# Side-chain changes in a nanobody against a Thermoprotei DUF2249 protein

The target, a DUF2249 domain-containing protein from Thermoprotei (possibly one domain of it): MTKYRLRVKSAKDLEDKLLVLRGGLKKDDRLEVILSNFYDLPKIPRILIKLGFSLIRAHELPNGDVVMEIVFRFPPRKV

The starting binder, a 113-residue nanobody: QVQLVESGGGLVQPGRSLRLSCAASGYTVSDYPIAWYRQAPGKQRELVASIDKDGDIMYADSVKGRFTISRDNGKNTVYLQMNSLKPEDTAVYYCNVAGSNYWGQGTQVTVSS

Predicted starting complex, target first:
Amino acid sequence: MTKYRLRVKSAKDLEDKLLVLRGGLKKDDRLEVILSNFYDLPKIPRILIKLGFSLIRAHELPNGDVVMEIVFRFPPRKV
Amino acid sequence: QVQLVESGGGLVQPGRSLRLSCAASGYTVSDYPIAWYRQAPGKQRELVASIDKDGDIMYADSVKGRFTISRDNGKNTVYLQMNSLKPEDTAVYYCNVAGSNYWGQGTQVTVSS
């Protein structure tokens, strides 16, 4: 079940929003992300890995937006 | 050291309103994404609302249309206006800077007849 759905304008916007959402996520929570900047798509895998997310699937919409399903796999460890 | 202090919680009847405040010291609230989260007993903490440095706002679906997040840069404070409160909104409410693992005491909101 998708916990949150968000639209992001850029890779930076995605990173900022994921940092916010991560404060309220647990392992295996799923997100749907719509990216309106196709040219940022190559930057996305590194951001997801850095923040503890995995990409499940992605597809392009007719208007050129990219829809991604991601999952929170690796929460930050407590020390 | 950044300090974010939550206040404004209380016991209220369903349908009433509360305004929560998140007062910051050591940081300028307009420089960072700031968010409200809540945690009910036995449940996972969840995002309620956020405002980023560009003024972009997100809400949890369960609070859209009822809650409003805002920022007063002059007072270095972020607010959560909570209208039409329901028993399901009962929780400890926390504010935090995006990416922080440090959590304050929060402020208790209890909605009960």

The site centres on a helical stretch of the target, where hydrophobic Leu19, Val20 and Leu21 lie among charged residues and lead into Gly23 and Gly24. The binder's framework residues Tyr37, Gln44 and Arg45 hydrogen-bond to the backbone here. Numbering is sequential along each chain and follows no antibody scheme.

All structures and outcomes here are computed, not measured. Each trial alters the incumbent, the best design so far.

## Trial 1: Ser50→Leu and Asp56→Ser

Both changes are in the binder's CDR2, where Ser50 rests against target Val20 and Asp56 lies near the like charge of target Asp13. Compared with the incumbent, the variant shows a large loss of predicted affinity.

No reliable pose emerges. Leucine may crowd target Val20, outweighing any relief of charge repulsion, but the two effects cannot be separated.

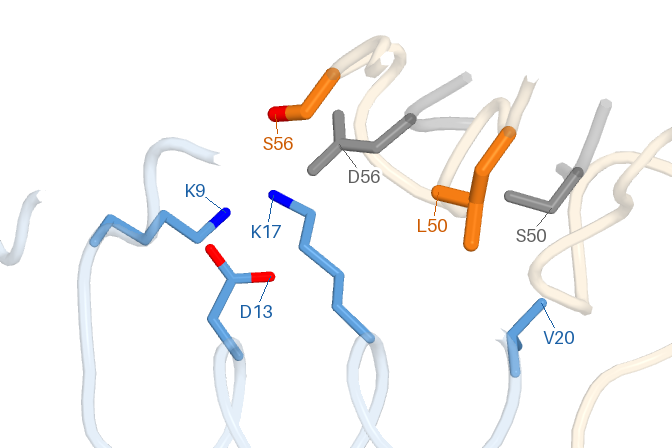
Ser50→Leu and Asp56→Ser with target Lys9, Asp13, Lys17 and Val20; old side chains are gray, new ones orange and target residues blue. Throughout, dashed lines are the polar contacts of just the one model drawn; a bond that most other predictions lack is treated as absent in the text.

## Trial 2: Met58→Thr

Met58, in CDR2, lies across target Lys17, Val20 and Leu21. Predicted affinity for the threonine variant goes down.

Its placement on the target is uncertain. A short, polar side chain probably cannot cover the nonpolar surface that flexible methionine reaches.

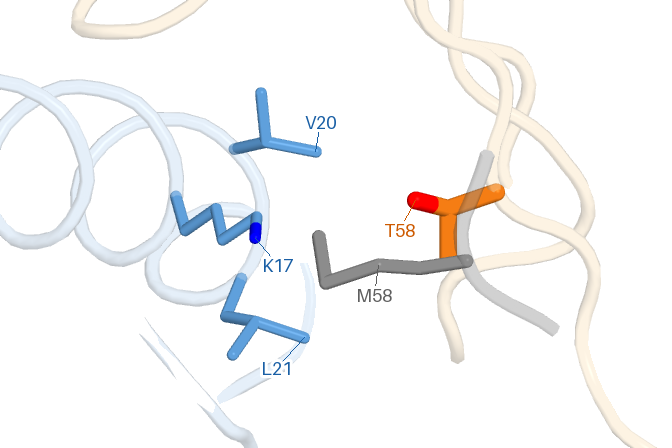
Met58→Thr with target Lys17, Val20 and Leu21.

## Trial 3: Ser50→Trp and Lys53→His

In CDR2, Ser50 touches target Val20 and Lys53 forms a salt bridge with target Asp16. This variant is predicted to be a much weaker binder than the incumbent.

The complex cannot be modelled with confidence. Tryptophan may be too bulky, and mostly neutral histidine is a poor salt-bridge partner; either could be responsible.

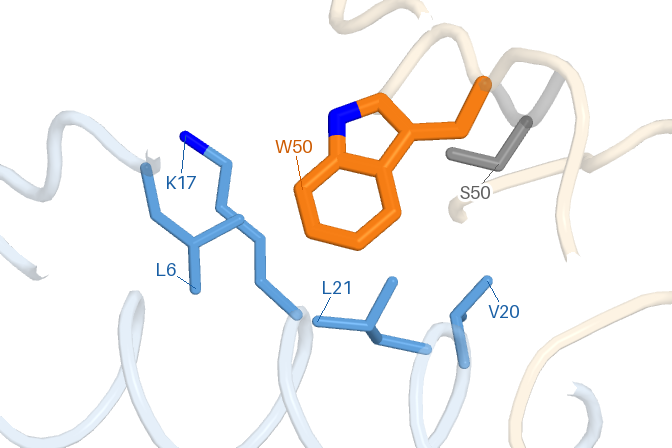
Ser50→Trp with target Leu6, Lys17, Val20 and Leu21.

## Trial 4: Pro33→Leu and Ile57→Thr

Pro33 in CDR1 only grazes target Val20, and Ile57 in CDR2 makes no consistent target contact. Together, the changes seem to hurt predicted binding.

There is no dependable structure to explain this. Leucine's shape may fit poorly, or threonine may unsettle CDR2.

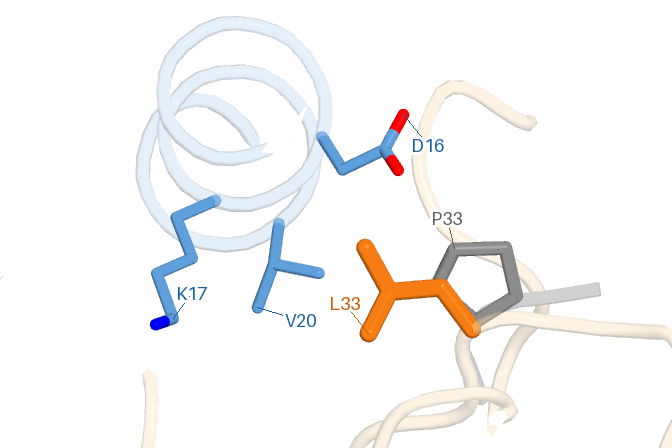
Pro33→Leu with target Asp16, Lys17 and Val20.

## Trial 5: Ser50→Asn

Binder Ser50, which sits against target Val20, now changes alone. The prediction flags a loss of affinity.

The variant has no well-defined pose. Asparagine is polar like serine but larger, which suggests that space beside target Val20 is limited here.

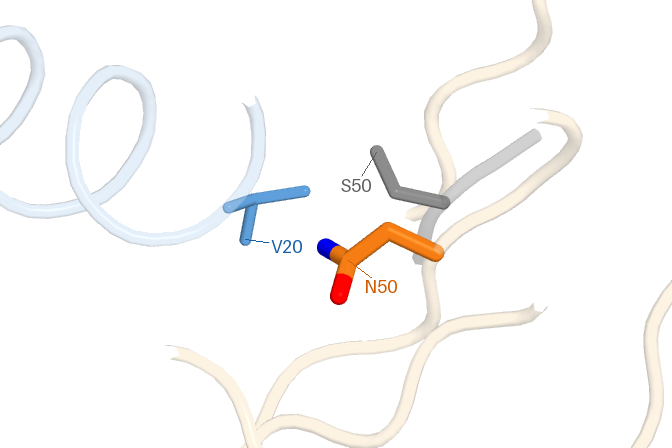
Ser50→Asn with target Val20.

## Trial 6: Pro33→Ile

Isoleucine replaces the CDR1 proline that brushes target Val20. Compared with the incumbent, this binder shows a gain in predicted affinity, and the change is carried forward.

Ile33 packs against target Asp16 and Val20, and binder Asp56 no longer sits close to target Asp13. A compact hydrophobic side chain, branched near the backbone, appears to fit this part of the helix better than proline does.

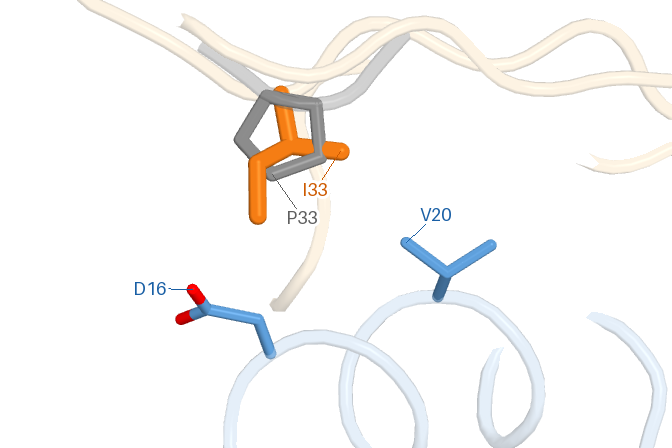
Pro33→Ile with target Asp16 and Val20.

## Trial 7: Met58→Gln

In the new incumbent, Met58 contacts target Lys17 and Val20. Predicted affinity falls with glutamine in its place.

Gln58 makes no lasting target contact, and a salt bridge between binder Asp56 and target Lys9 disappears. Glutamine is about as long as methionine, so this result and the threonine one suggest that the position needs hydrophobic character.

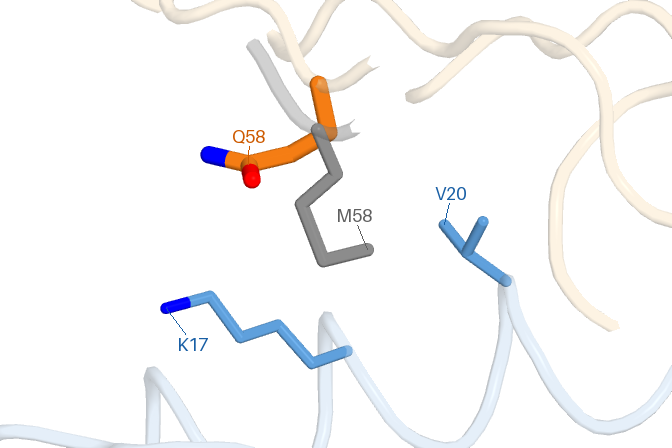
Met58→Gln with target Lys17 and Val20.

## Trial 8: Gly99→Tyr

Gly99, in CDR3, makes only glancing contact with target Leu19 and Arg22. The tyrosine variant is expected to bind far more weakly than the incumbent.

No convincing pose is found. The ring may lack room, or the loop may need a backbone shape that glycine adopts most easily.

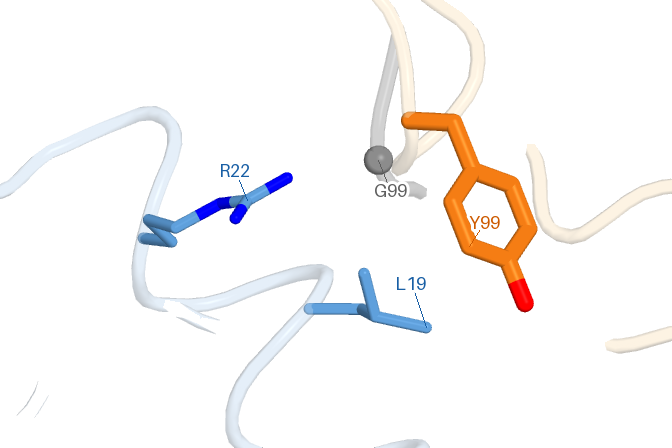
Gly99→Tyr with target Leu19 and Arg22.

## Trial 9: Ile33→His and Ala98→Met

Binder Ile33 meets target Asp16 and Val20, while Ala98 in CDR3 nestles against target Leu19 and Val20. The pair of changes seems to hurt predicted binding badly.

The resulting pose is unreliable. Histidine puts a polar ring at a hydrophobic contact and methionine may overfill alanine's space, but neither can be singled out.

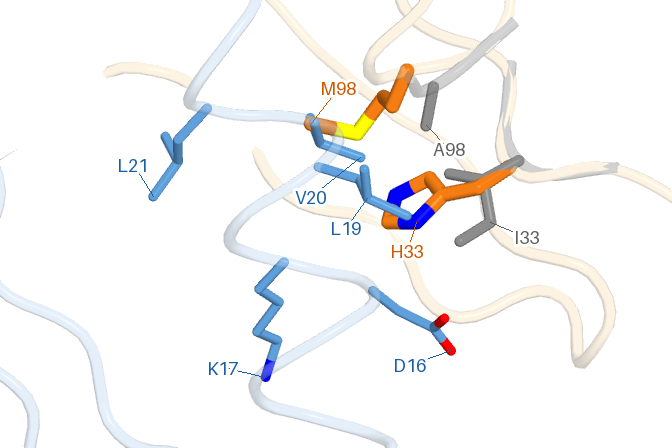
Ile33→His and Ala98→Met laid onto the incumbent's pose, with target Asp16, Lys17, Leu19, Val20 and Leu21.

## Trial 10: Ala35→Leu

Ala35, in CDR1, just reaches target Val20. The change to leucine is flagged as a large loss of computed affinity.

The variant cannot be placed confidently. A light contact need not mean spare room, and leucine probably pushes the target helix away from the binder.

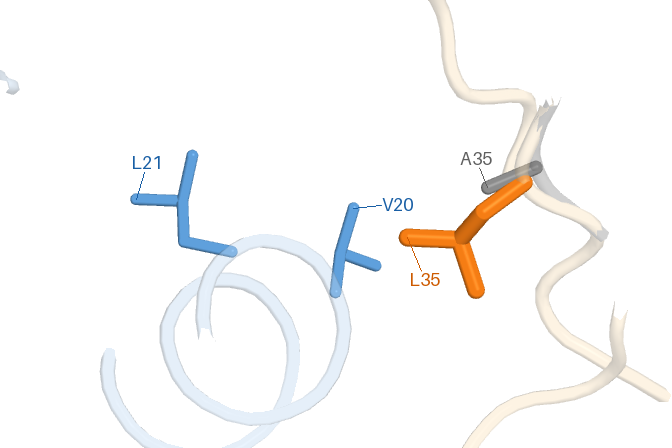
Ala35→Leu laid onto the incumbent's pose, with target Val20 and Leu21.

## Trial 11: Gly99→Trp and Asn101→Tyr

In CDR3, Gly99 skims target Leu19 and Arg22, and Asn101 rests on target Pro76. Against the incumbent, the binder carrying both aromatics shows a large drop in predicted affinity.

Trp99 scarcely meets target Leu19, Tyr101 contacts target Pro76 and Lys78, and binder Met58 picks up target Leu21. These added contacts do not explain the result. Losing glycine is a plausible cause, given trial 8, though it is not isolated here.

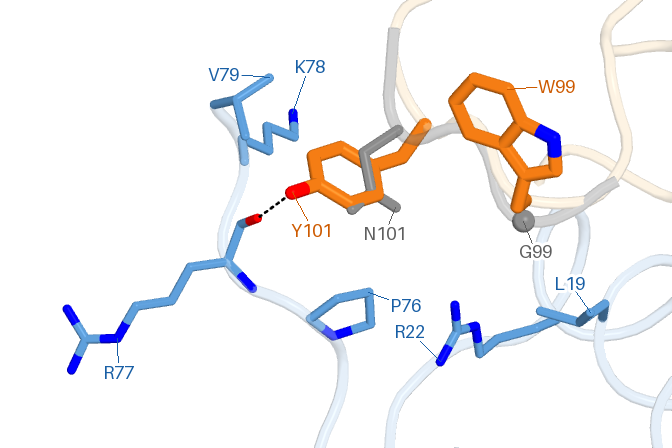
Gly99→Trp and Asn101→Tyr with target Leu19, Arg22 and Pro76 through Val79.

## Trial 12: Gly99→Phe

Phenylalanine replaces binder Gly99, which lightly touches target Leu19 and Arg22. Predicted affinity goes down sharply.

No trustworthy pose results. Phenylalanine fares like tyrosine, which points away from the hydroxyl and toward bulk or lost backbone freedom.

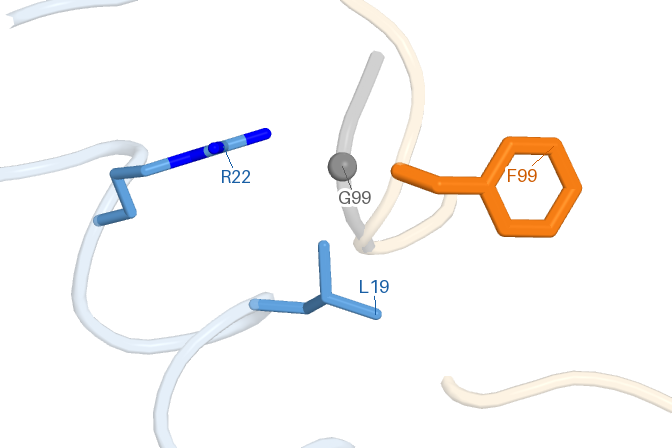
Gly99→Phe with target Leu19 and Arg22.

## Trial 13: Asn101→Ile and Tyr102→Asp

In CDR3, Asn101 contacts target Pro76, while Tyr102 has no stable contact with the target. This variant is predicted to be a much stronger binder than the incumbent, and both changes are carried forward.

Ile101 lies against target Pro76 and Lys78, whose ring and aliphatic stem plausibly suit a hydrophobic partner. Asp102 does not engage the target. The backbone of binder Gly99 gains hydrogen bonds to the target's Leu19 backbone and Arg22, suggesting a better-seated loop, although binder Asp56 loses its salt bridge to target Lys9. This trial alone cannot divide the credit between the changes.

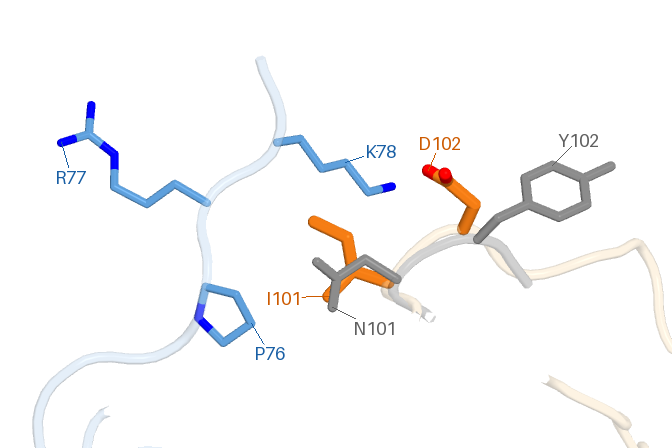
Asn101→Ile and Tyr102→Asp with target Pro76, Arg77 and Lys78.

## Trial 14: Ser50→Thr and Lys53→Ser

Binder Ser50 still touches target Val20, while binder Lys53 now sits near the like charge of target Lys12. These changes seem to do great harm to predicted binding.

The bound arrangement is uncertain. Even threonine's extra methyl may be too much at position 50, but removing the lysine could also contribute.

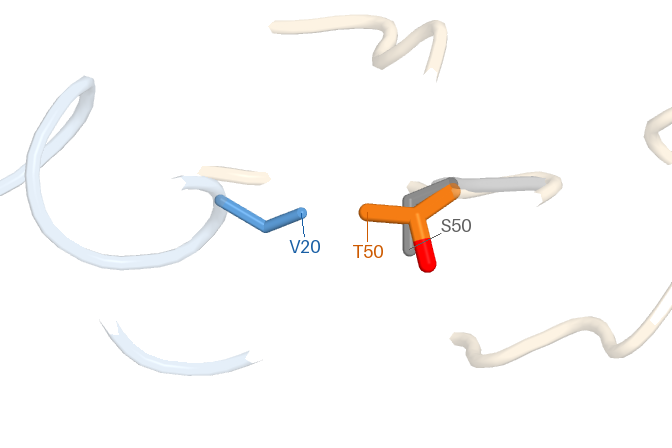
Ser50→Thr laid onto the incumbent's pose, with target Val20.

## Trial 15: Ala98→Thr

Ala98 in CDR3 sits against target Leu19 and Val20. The prediction flags a large affinity loss for threonine.

Thr98 keeps both contacts, and binder Gln44 gains a hydrogen bond to target Lys26, but binder Gly99 loses its hydrogen bonds to target Leu19 and Arg22. The larger side chain probably props the neighbouring backbone away from the helix.

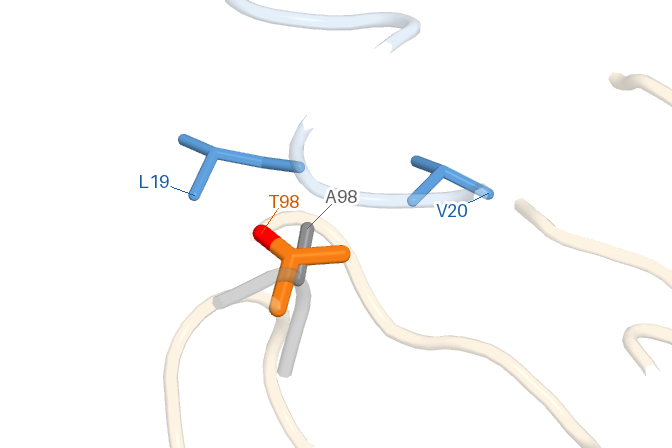
Ala98→Thr with target Leu19 and Val20.

## Trial 16: Gly99→Asp

Binder Gly99 hydrogen-bonds through its backbone to target Leu19 and Arg22. Compared with the incumbent, the aspartate variant shows a loss of modelled affinity.

Asp99 instead packs against target Leu19 and forms a salt bridge with target Arg22, while binder Asp52 comes near the like charge of target Asp16. The salt bridge apparently does not repay the lost backbone bonds and the added repulsion.

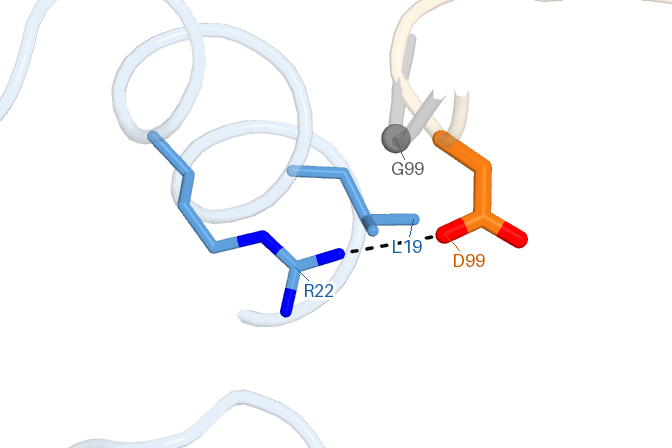
Gly99→Asp with target Leu19 and Arg22.

## Trial 17: Ile101→Asn

Binder Ile101, which touches target Pro76 and Lys78, reverts to asparagine while binder Asp102 stays. Predicted affinity drops steeply.

Asn101 retains only the contact with target Pro76. This isolates isoleucine as important to the incumbent, probably through its broader nonpolar packing. Whether Asp102 adds anything remains untested.

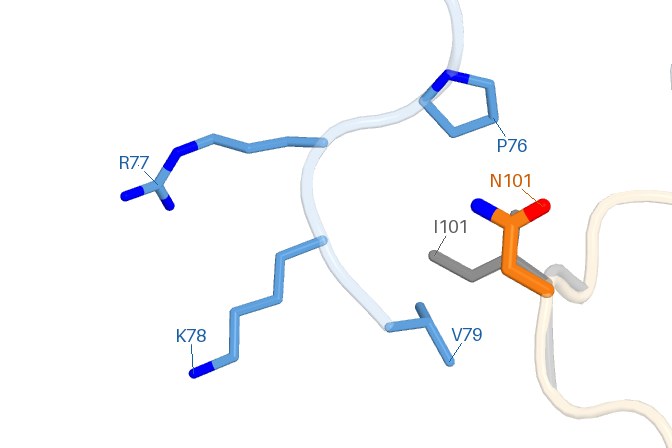
Ile101→Asn with target Pro76, Arg77, Lys78 and Val79.

## Trial 18: Ile33→Tyr

In the incumbent, Ile33 of CDR1 leans on target Asp16. The tyrosine variant is computed to be a far weaker binder.

Tyr33 touches target Asp16 and Val20, but binder Met58 loses its contact with that valine. The ring may disturb the neighbouring packing, though the contacts hardly account for so large an effect.

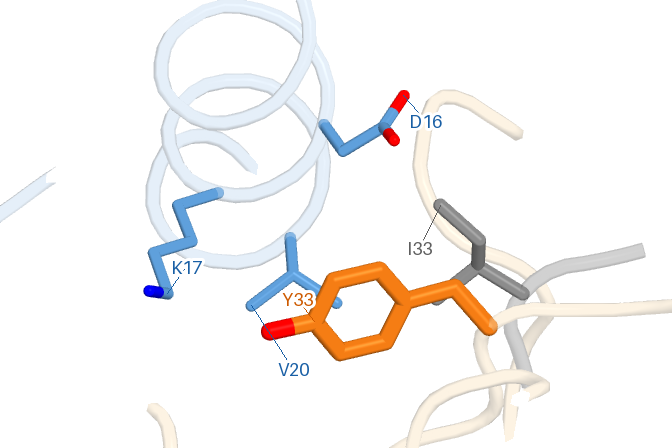
Ile33→Tyr with target Asp16, Lys17 and Val20.

## Trial 19: Ala35→Lys and Gly99→Leu

Binder Ala35 grazes target Val20, and the backbone of binder Gly99 bonds to target Leu19 and Arg22. The combination seems to hurt predicted binding severely.

No pose is well supported. Both changes add bulk where larger residues have already fared poorly, and lysine also brings a charge toward a hydrophobic surface, so either may suffice.

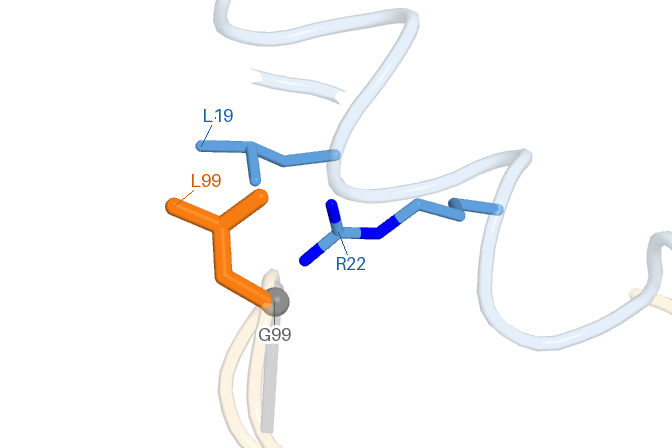
Gly99→Leu laid onto the incumbent's pose, with target Leu19 and Arg22.

## The final design: Pro33→Ile, Asn101→Ile and Tyr102→Asp

The best design overall comes from trial 13. Its interface is modelled with confidence, and it is predicted to bind far better than the starting nanobody.

Final sequence: QVQLVESGGGLVQPGRSLRLSCAASGYTVSDYIIAWYRQAPGKQRELVASIDKDGDIMYADSVKGRFTISRDNGKNTVYLQMNSLKPEDTAVYYCNVAGSIDWGQGTQVTVSS

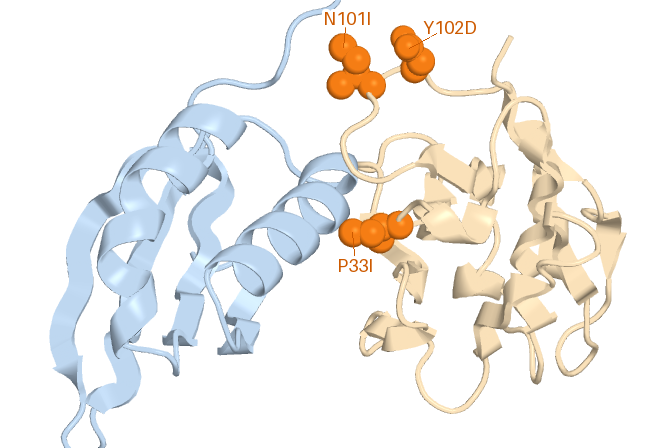
The whole final complex, with the target pale blue, the binder pale orange and the side chains that differ from the start as orange spheres.

## What this target wants from a binder

The predictions favor a close fit around target Val20. The binder's framework supplies the base: Tyr37, Arg45 and Gln44 hydrogen-bond to the backbone of target Val20, Gly23 and Gly24, respectively, and binder Leu47 and Trp103 add packing. No trial tests these residues.

Near target Leu19 and Val20, the predictions favor small binder residues: Ala35, Ser50, Ala98 and Gly99, the last bonding through its backbone. Around them, they favor aliphatic side chains, with Ile33 against target Asp16, Met58 across target Lys17 and Val20, and Ile101 on target Pro76 and Lys78.

On the same computed evidence, a binder should avoid enlarging any of the four small residues, placing an aromatic ring at 33, or using polar side chains at 58 or 101. An extra contact or salt bridge appears to be a poor trade if it costs the backbone hydrogen bonds between CDR3 and the target helix.